Student: The target is ubiquitin-fold modifier 1 from Giardia, with this sequence: MISQTIPVSDELKEAYLAQKRMIQVKIYKGFDPFYTYHVFNIPEASSTEKVIRLAARAFEIPQLEAVLINSTGDAIVPCQTILDTCRRFGTTLTVAHLKPIIPVVENYEVQAA

The starting design is a 63-residue minibinder: LSELERFLMGMRRRILKVKRPKPRQILLQHLQFGINSAKKGNDKKAFEWIDYTGMKVDVIMAQ

Where does it sit on the target?

Tutor: Mainly through its second and third helices, it covers a surface that includes the target's Leu64, the loop from Ala75 to Cys79 and the stretch from Leu98 to Ile101, along with acidic Glu49 and Glu65. All structures and binding changes here are computed predictions, not measurements.

Student: True or false: changing the binder's Arg12 to Phe and Leu28 to Asn strengthens binding.

Tutor: False; predicted binding gets far weaker, with no reliable placement on the target. Phenylalanine cannot keep the salt bridge from Arg12, in helix 1, to target Glu106. Leu28 has no steady target contact, but asparagine may destabilize helix 2. Either could be responsible. The start remains the working design, which changes only when a mutant beats it.

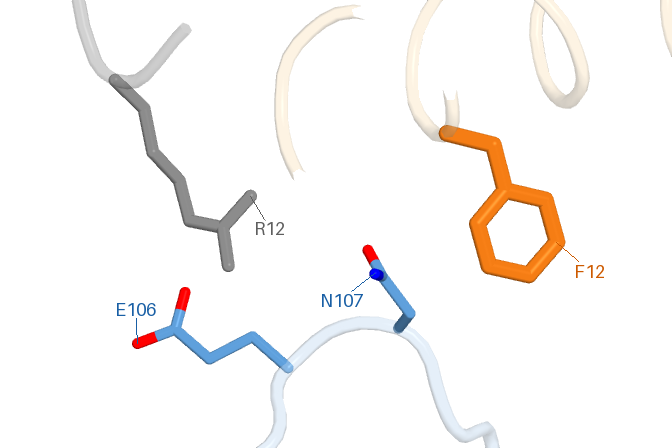
Arg12 to Phe is overlaid on the earlier pose, with the old side chain gray, the new one orange, and target Glu106 and Asn107 blue. These views use one predicted model apiece and draw its polar contacts as dashes; only those that persist from model to model count as bonds in the text.

Student: Is the Gln25 to Glu mutant worth pursuing?

Tutor: Not for binding, which is predicted to stay about the same. In helix 2, glutamine grazes target Ile101 and Pro103, whereas the similarly sized glutamate rests against Ile101 and Ile102, without evident benefit.

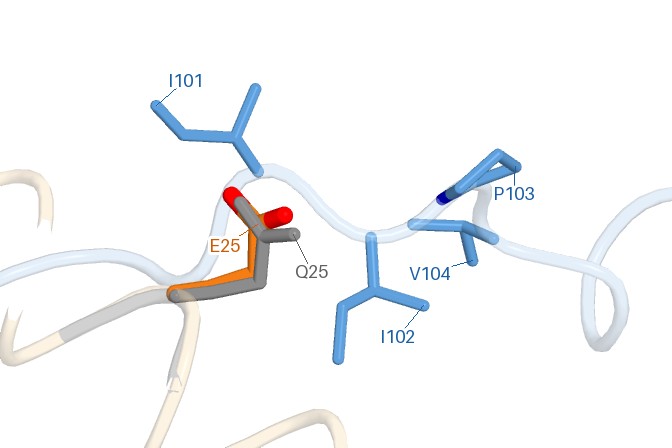
Gln25 to Glu appears beside target Ile101, Ile102 and Pro103.

Student: How does Lys22 to Arg alter the interaction?

Tutor: The modelled interaction is enhanced, so Arg22 joins the working design. Both side chains reach from helix 2 to form a salt bridge with target Glu65 and lie against Pro100. Arginine's broad, flat charged group may make those same contacts more favorably.

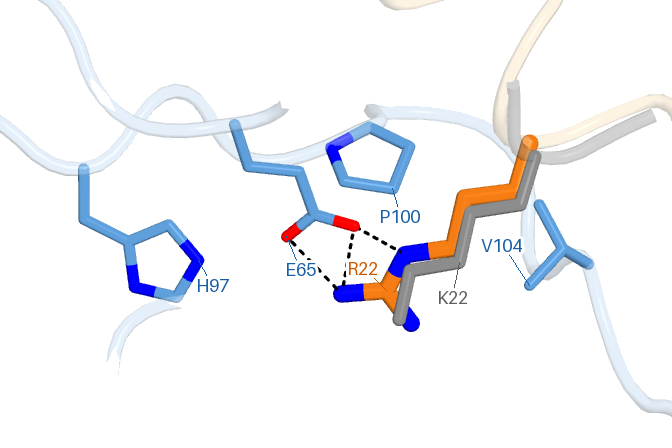
Lys22 to Arg is shown with target Glu65 and Pro100.

Student: True or false: Leu27 to Ser with Glu48 to Asp would boost affinity.

Tutor: False; predicted affinity drops sharply, and the binder's position becomes uncertain. Leu27, in helix 2, only brushes target Leu64, while Glu48, in helix 3, lies against target Val77 and Cys79. Both new residues are shorter and less suited to helices, so packing or folding may suffer.

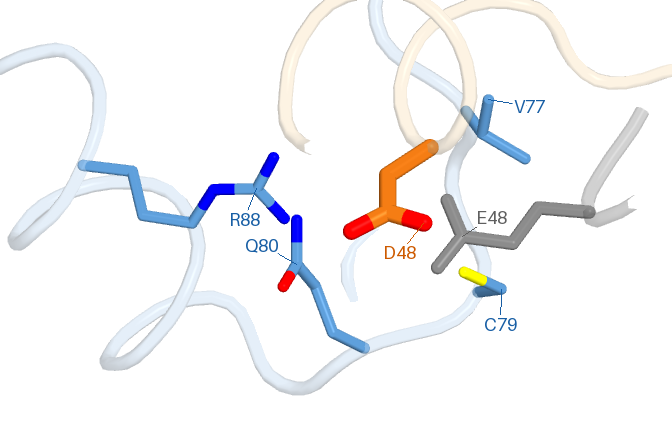
Glu48 to Asp is overlaid on the earlier pose near target Val77 and Cys79.

Student: Would Gln25 to Arg with Gln29 to Arg bind less well than the working design?

Tutor: No, it is expected to bind about as well, so both glutamines stay. Position 25 loosens its contact with target Pro100. Position 29, one helical turn along, keeps its hydrogen bond to the backbone of target Lys99, something either side chain can donate.

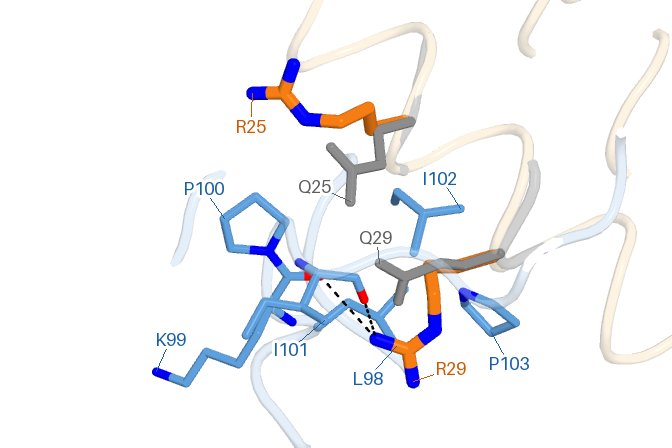
Gln25 to Arg and Gln29 to Arg appear with target Lys99, Pro100 and Ile101.

Student: True or false: Ile60 to Val strengthens binding.

Tutor: True, predicted binding improves, and Val60 is carried forward. This helix 3 position touches target Leu64 with either branched hydrophobic residue. Valine is one carbon smaller, but the contacts don't reveal why it is preferred.

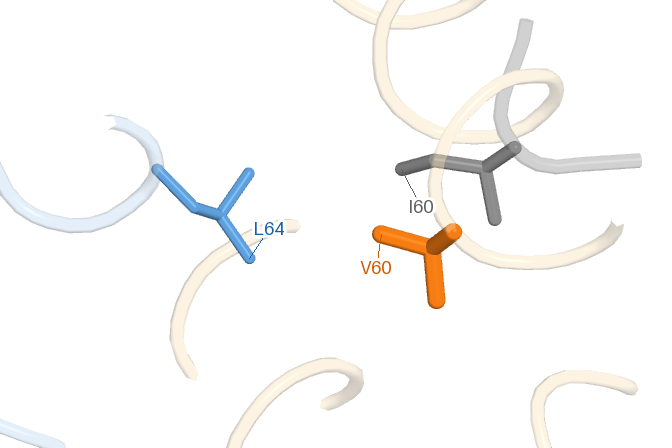
Ile60 to Val is shown beside target Leu64.

Student: Is Arg22 to Lys with Arg24 to Tyr worth pursuing?

Tutor: No, it is predicted to bind far worse, without a dependable bound arrangement. It gives up the arginine facing target Glu65 and Pro100. Yet lysine makes those contacts in the starting design, so Tyr24 may share the blame, although Arg24 in helix 2 has no lasting contact with the target.

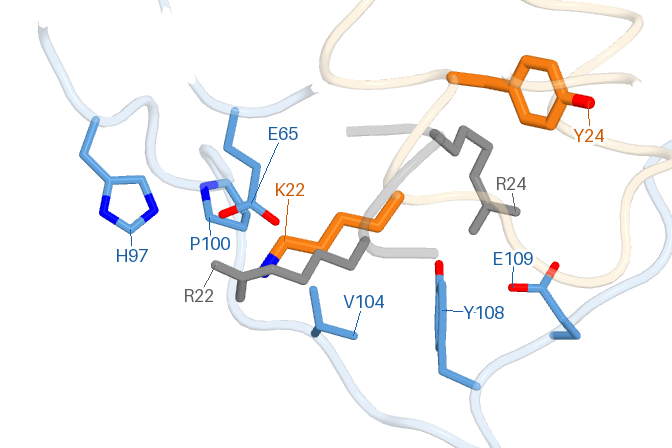
Arg22 to Lys and Arg24 to Tyr are overlaid on the earlier pose near target Glu65, Pro100 and Tyr108.

Student: What does the binder's Trp49 to Val do to the interaction?

Tutor: The computed interaction is greatly diminished. From helix 3, tryptophan spans target Ala75, Ile76 and Val77; valine reaches only Val77. The binder shifts: its Ile26 leaves target Leu98, and its Lys45 and Glu48 leave Val77. New contacts, from binder Tyr52 to Val77 and binder Met55 to target Glu49, don't compensate. The large ring appears to be an anchor.

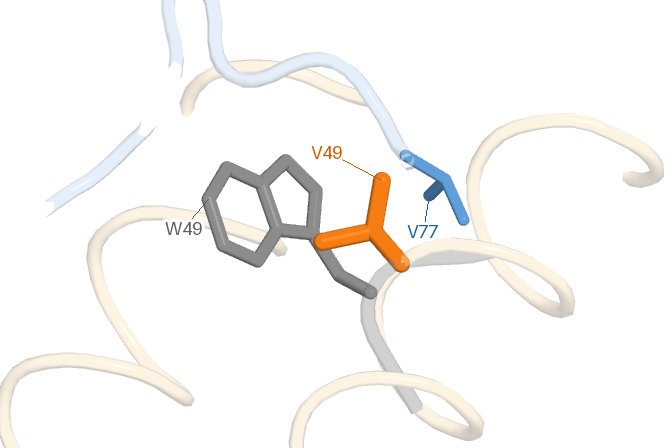
Trp49 to Val appears beside target Val77.

Student: True or false: Phe33 to Asp with Tyr52 to Glu would raise affinity.

Tutor: False; expected affinity falls steeply, and no convincing complex emerges. Phe33, in helix 2, covers target Ala75 and Leu98. Tyr52, in helix 3, touches target Pro78 and hydrogen-bonds to target Glu49. Acids plausibly suit neither the hydrophobic patch nor the neighboring negative charge, though their effects aren't separated.

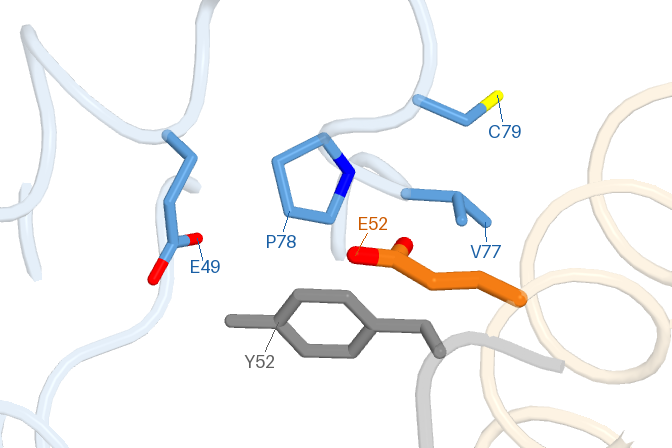
Tyr52 to Glu is overlaid on the earlier pose near target Glu49 and Pro78.

Student: Would Glu48 to Gln with Tyr52 to Val bind less well?

Tutor: No, it is predicted to bind better, and both enter the working design. Gln48 keeps target Cys79 but leaves Val77; Val52 keeps target Pro78 but leaves Glu49. Binder Trp49 gains Pro78 and binder Leu27 settles against target Leu64, while binder Lys45 loses its hydrogen bond to the backbone of target Ala75. Closer hydrophobic packing may outweigh the lost hydrogen bonds, but neither replacement can be credited alone.

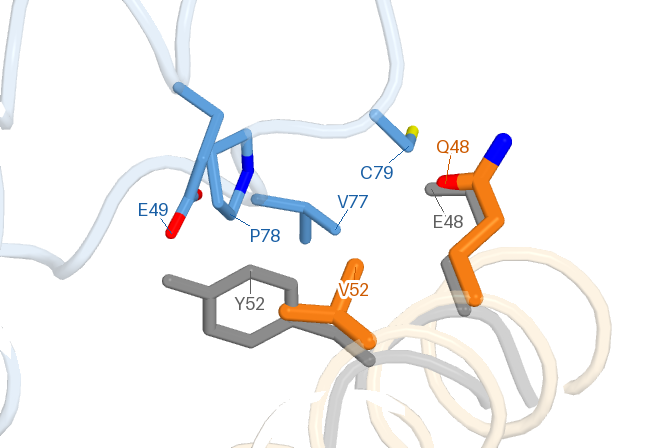
Glu48 to Gln and Tyr52 to Val appear with target Glu49, Val77, Pro78 and Cys79.

Student: True or false: Phe33 to Tyr strengthens binding.

Tutor: False; modelled binding gets far weaker, and the binder cannot be placed reliably. Tyrosine adds only a hydroxyl to the ring that meets target Ala75 and Leu98, suggesting that this spot has little room for it, or no polar partner.

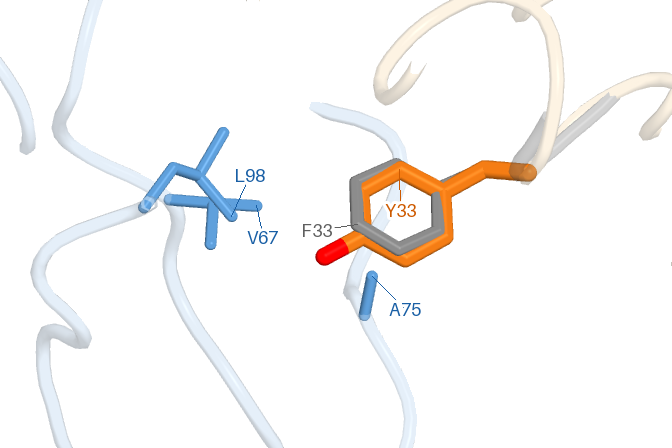
Phe33 to Tyr is overlaid on the earlier pose near target Val67, Ala75 and Leu98.

Student: Is Lys56 to Glu worth pursuing for binding?

Tutor: No, predicted binding is far worse, with no trustworthy pose. Lys56, in helix 3, forms a salt bridge with target Glu49 and leans on target Leu64. Reversing its charge probably turns attraction into repulsion.

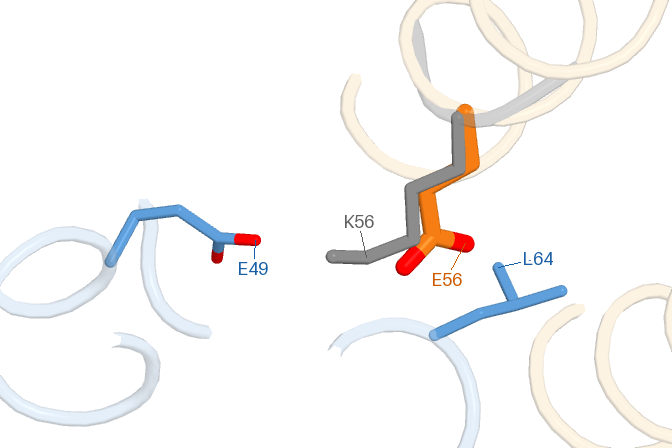
Lys56 to Glu is overlaid on the earlier pose near target Glu49 and Leu64.

Student: How do Arg22 to Glu and Gln29 to His alter the interaction?

Tutor: It is greatly diminished in the prediction. Glu22 loses both the salt bridge to target Glu65 and the contact with Pro100. His29 keeps the backbone hydrogen bond to target Lys99 and adds packing against Leu98 and Ile101. That points toward the charge reversal, without isolating it.

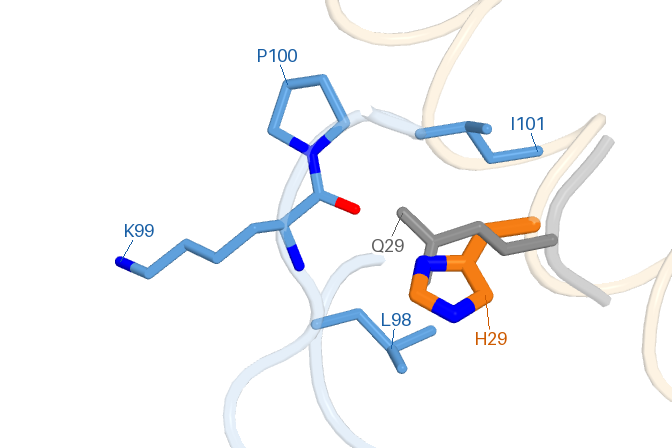
Gln29 to His is shown with target Leu98, Lys99 and Ile101.

Student: True or false: Leu28 to Met with Val52 to Trp would boost affinity.

Tutor: False; computed affinity goes down. Neither residue at position 28 consistently reaches the target. Trp52 touches target Pro78 as valine does, but binder Leu27 comes away from target Leu64. That contact also falls short with Tyr52, so a bulky ring here may hinder close seating, though Met28 could contribute.

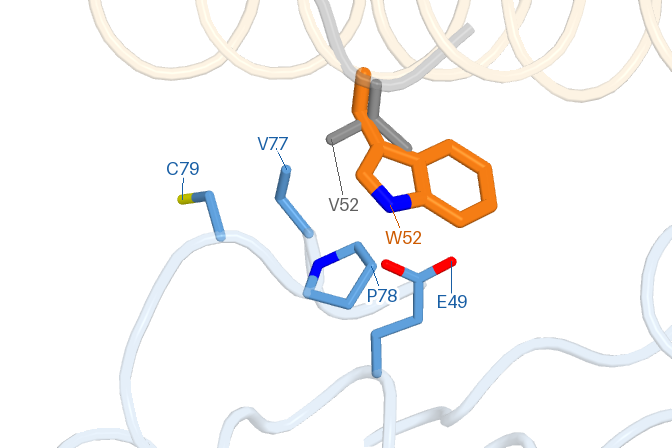
Val52 to Trp appears with target Glu49, Val77, Pro78 and Cys79.

Student: Would Arg14 to Trp with Lys17 to Ser bind less well than the working design?

Tutor: Yes, far less well in the prediction, and the complex becomes uncertain. Neither original helix 1 residue steadily touches the target, so the contacts don't explain this. A disturbed fold or the loss of two positive charges might.

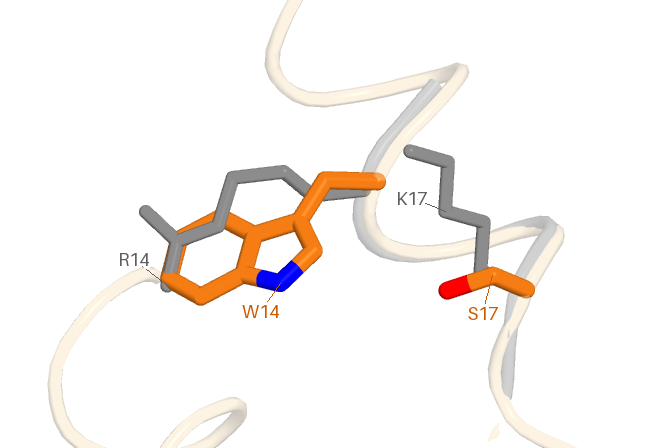
Arg14 to Trp and Lys17 to Ser are overlaid on the earlier pose, with no target residue close enough to draw.

Student: True or false: Gln25 to Phe strengthens binding.

Tutor: False; predicted binding gets much weaker. Both side chains rest on target Pro100, but with phenylalanine the binder's neighboring Ile26 loses its own contact with that proline. Flexible glutamate and arginine are tolerated at position 25, so the rigid ring may crowd its neighbor out.

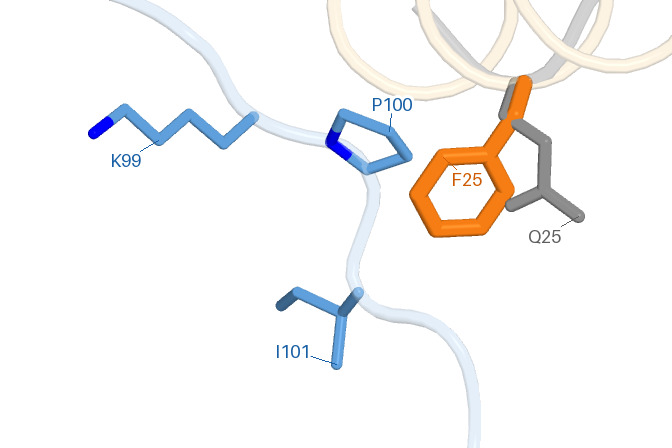
Gln25 to Phe is shown with target Lys99, Pro100 and Ile101.

Student: Is Ile26 to Val with Phe33 to Leu worth pursuing?

Tutor: No, it is expected to bind far worse. Ile26, in helix 2, spans target Leu64, Glu65, Leu98, Lys99 and Pro100; valine reaches only the first two. Leu33 keeps target Ala75 but loses Leu98. Binder Gln29 picks up Leu98, while binder Gln25 leaves Pro100. Both replacements stay hydrophobic, so together they may simply be too small to cover this surface.

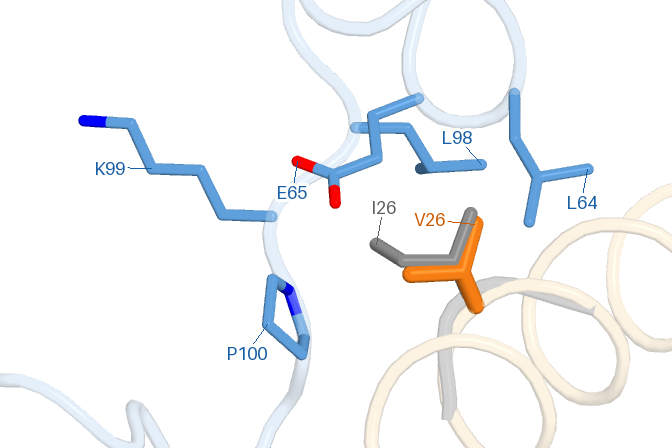
Ile26 to Val appears with target Leu64, Glu65, Leu98 and Pro100.

Student: How do Ile26 to Thr and Lys45 to Ala alter the interaction?

Tutor: The modelled interaction is severely diminished, and where the binder sits is unclear. Threonine brings a smaller, polar side chain to the broad patch Ile26 covers, and alanine probably cannot reach target Val77 from helix 3 as Lys45 does. Either or both may matter.

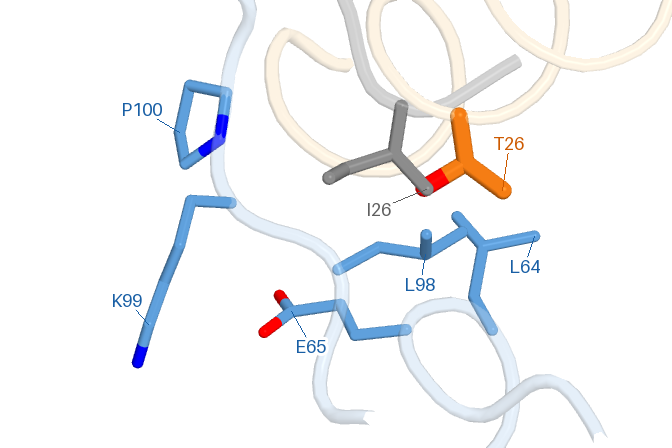
Ile26 to Thr is overlaid on the earlier pose near target Leu64, Glu65, Leu98 and Pro100.

Student: True or false: Gln29 to Met with Lys45 to Thr would boost affinity.

Tutor: True, predicted affinity goes up, and both join the working design. Met29 trades the hydrogen bond to the backbone of target Lys99 for packing along Leu98, Lys99 and Pro100. Thr45 only skims target Val77, where lysine rests against it. Binder Arg22 gains target Ile102, while binder Ile26 leaves Lys99 and binder Leu27 leaves target Leu64. Flexible, nonpolar methionine plausibly suits the Leu98 stretch, but its effect isn't separated from threonine's.

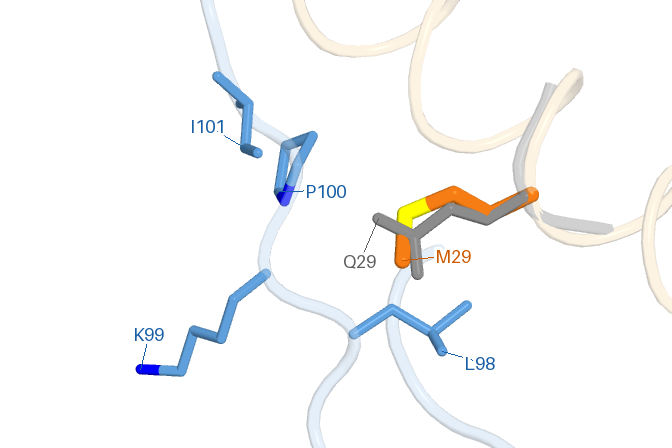
Gln29 to Met is shown with target Leu98, Lys99, Pro100 and Ile101.

Student: Which design is best overall?

Tutor: That last mutant, which carries Arg22, Met29, Thr45, Gln48, Val52 and Val60. It is predicted to bind far better than the start, with a confidently modelled interface. Its sequence is: LSELERFLMGMRRRILKVKRPRPRQILLMHLQFGINSAKKGNDKTAFQWIDVTGMKVDVVMAQ

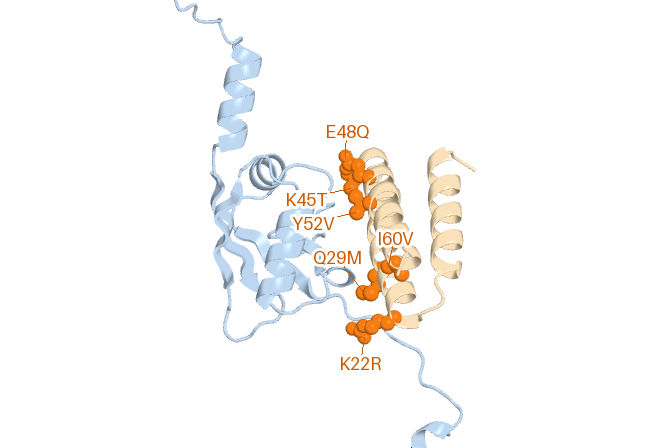
The final complex is shown with the target pale blue, the binder pale orange, and side chains that differ from the start as orange spheres.

Student: So what does this target want from a binder?

Tutor: The predictions favor a closely fitted hydrophobic center. Binder Ile26 spans target Leu64, Leu98 and Pro100; binder Phe33 covers target Val67, Ala75 and Leu98; and the large ring of binder Trp49 lies along target Ala75 to Pro78. They also favor positive charges facing the target's acids, with binder Arg22 at Glu65 and binder Lys56 at Glu49.

Around that center, they prefer a compact valine at binder position 60, against target Leu64. Binder Gln48 and Val52, beside target Cys79 and Pro78, are favored as a pair, as are binder Met29 and Thr45.

They argue against acids at binder positions 22 and 56, smaller or more polar side chains in the hydrophobic center, and a bulky ring at 25 or probably 52. Even positions without target contacts deserve care, since replacing binder Arg14 and Lys17 together sharply lowers predicted binding.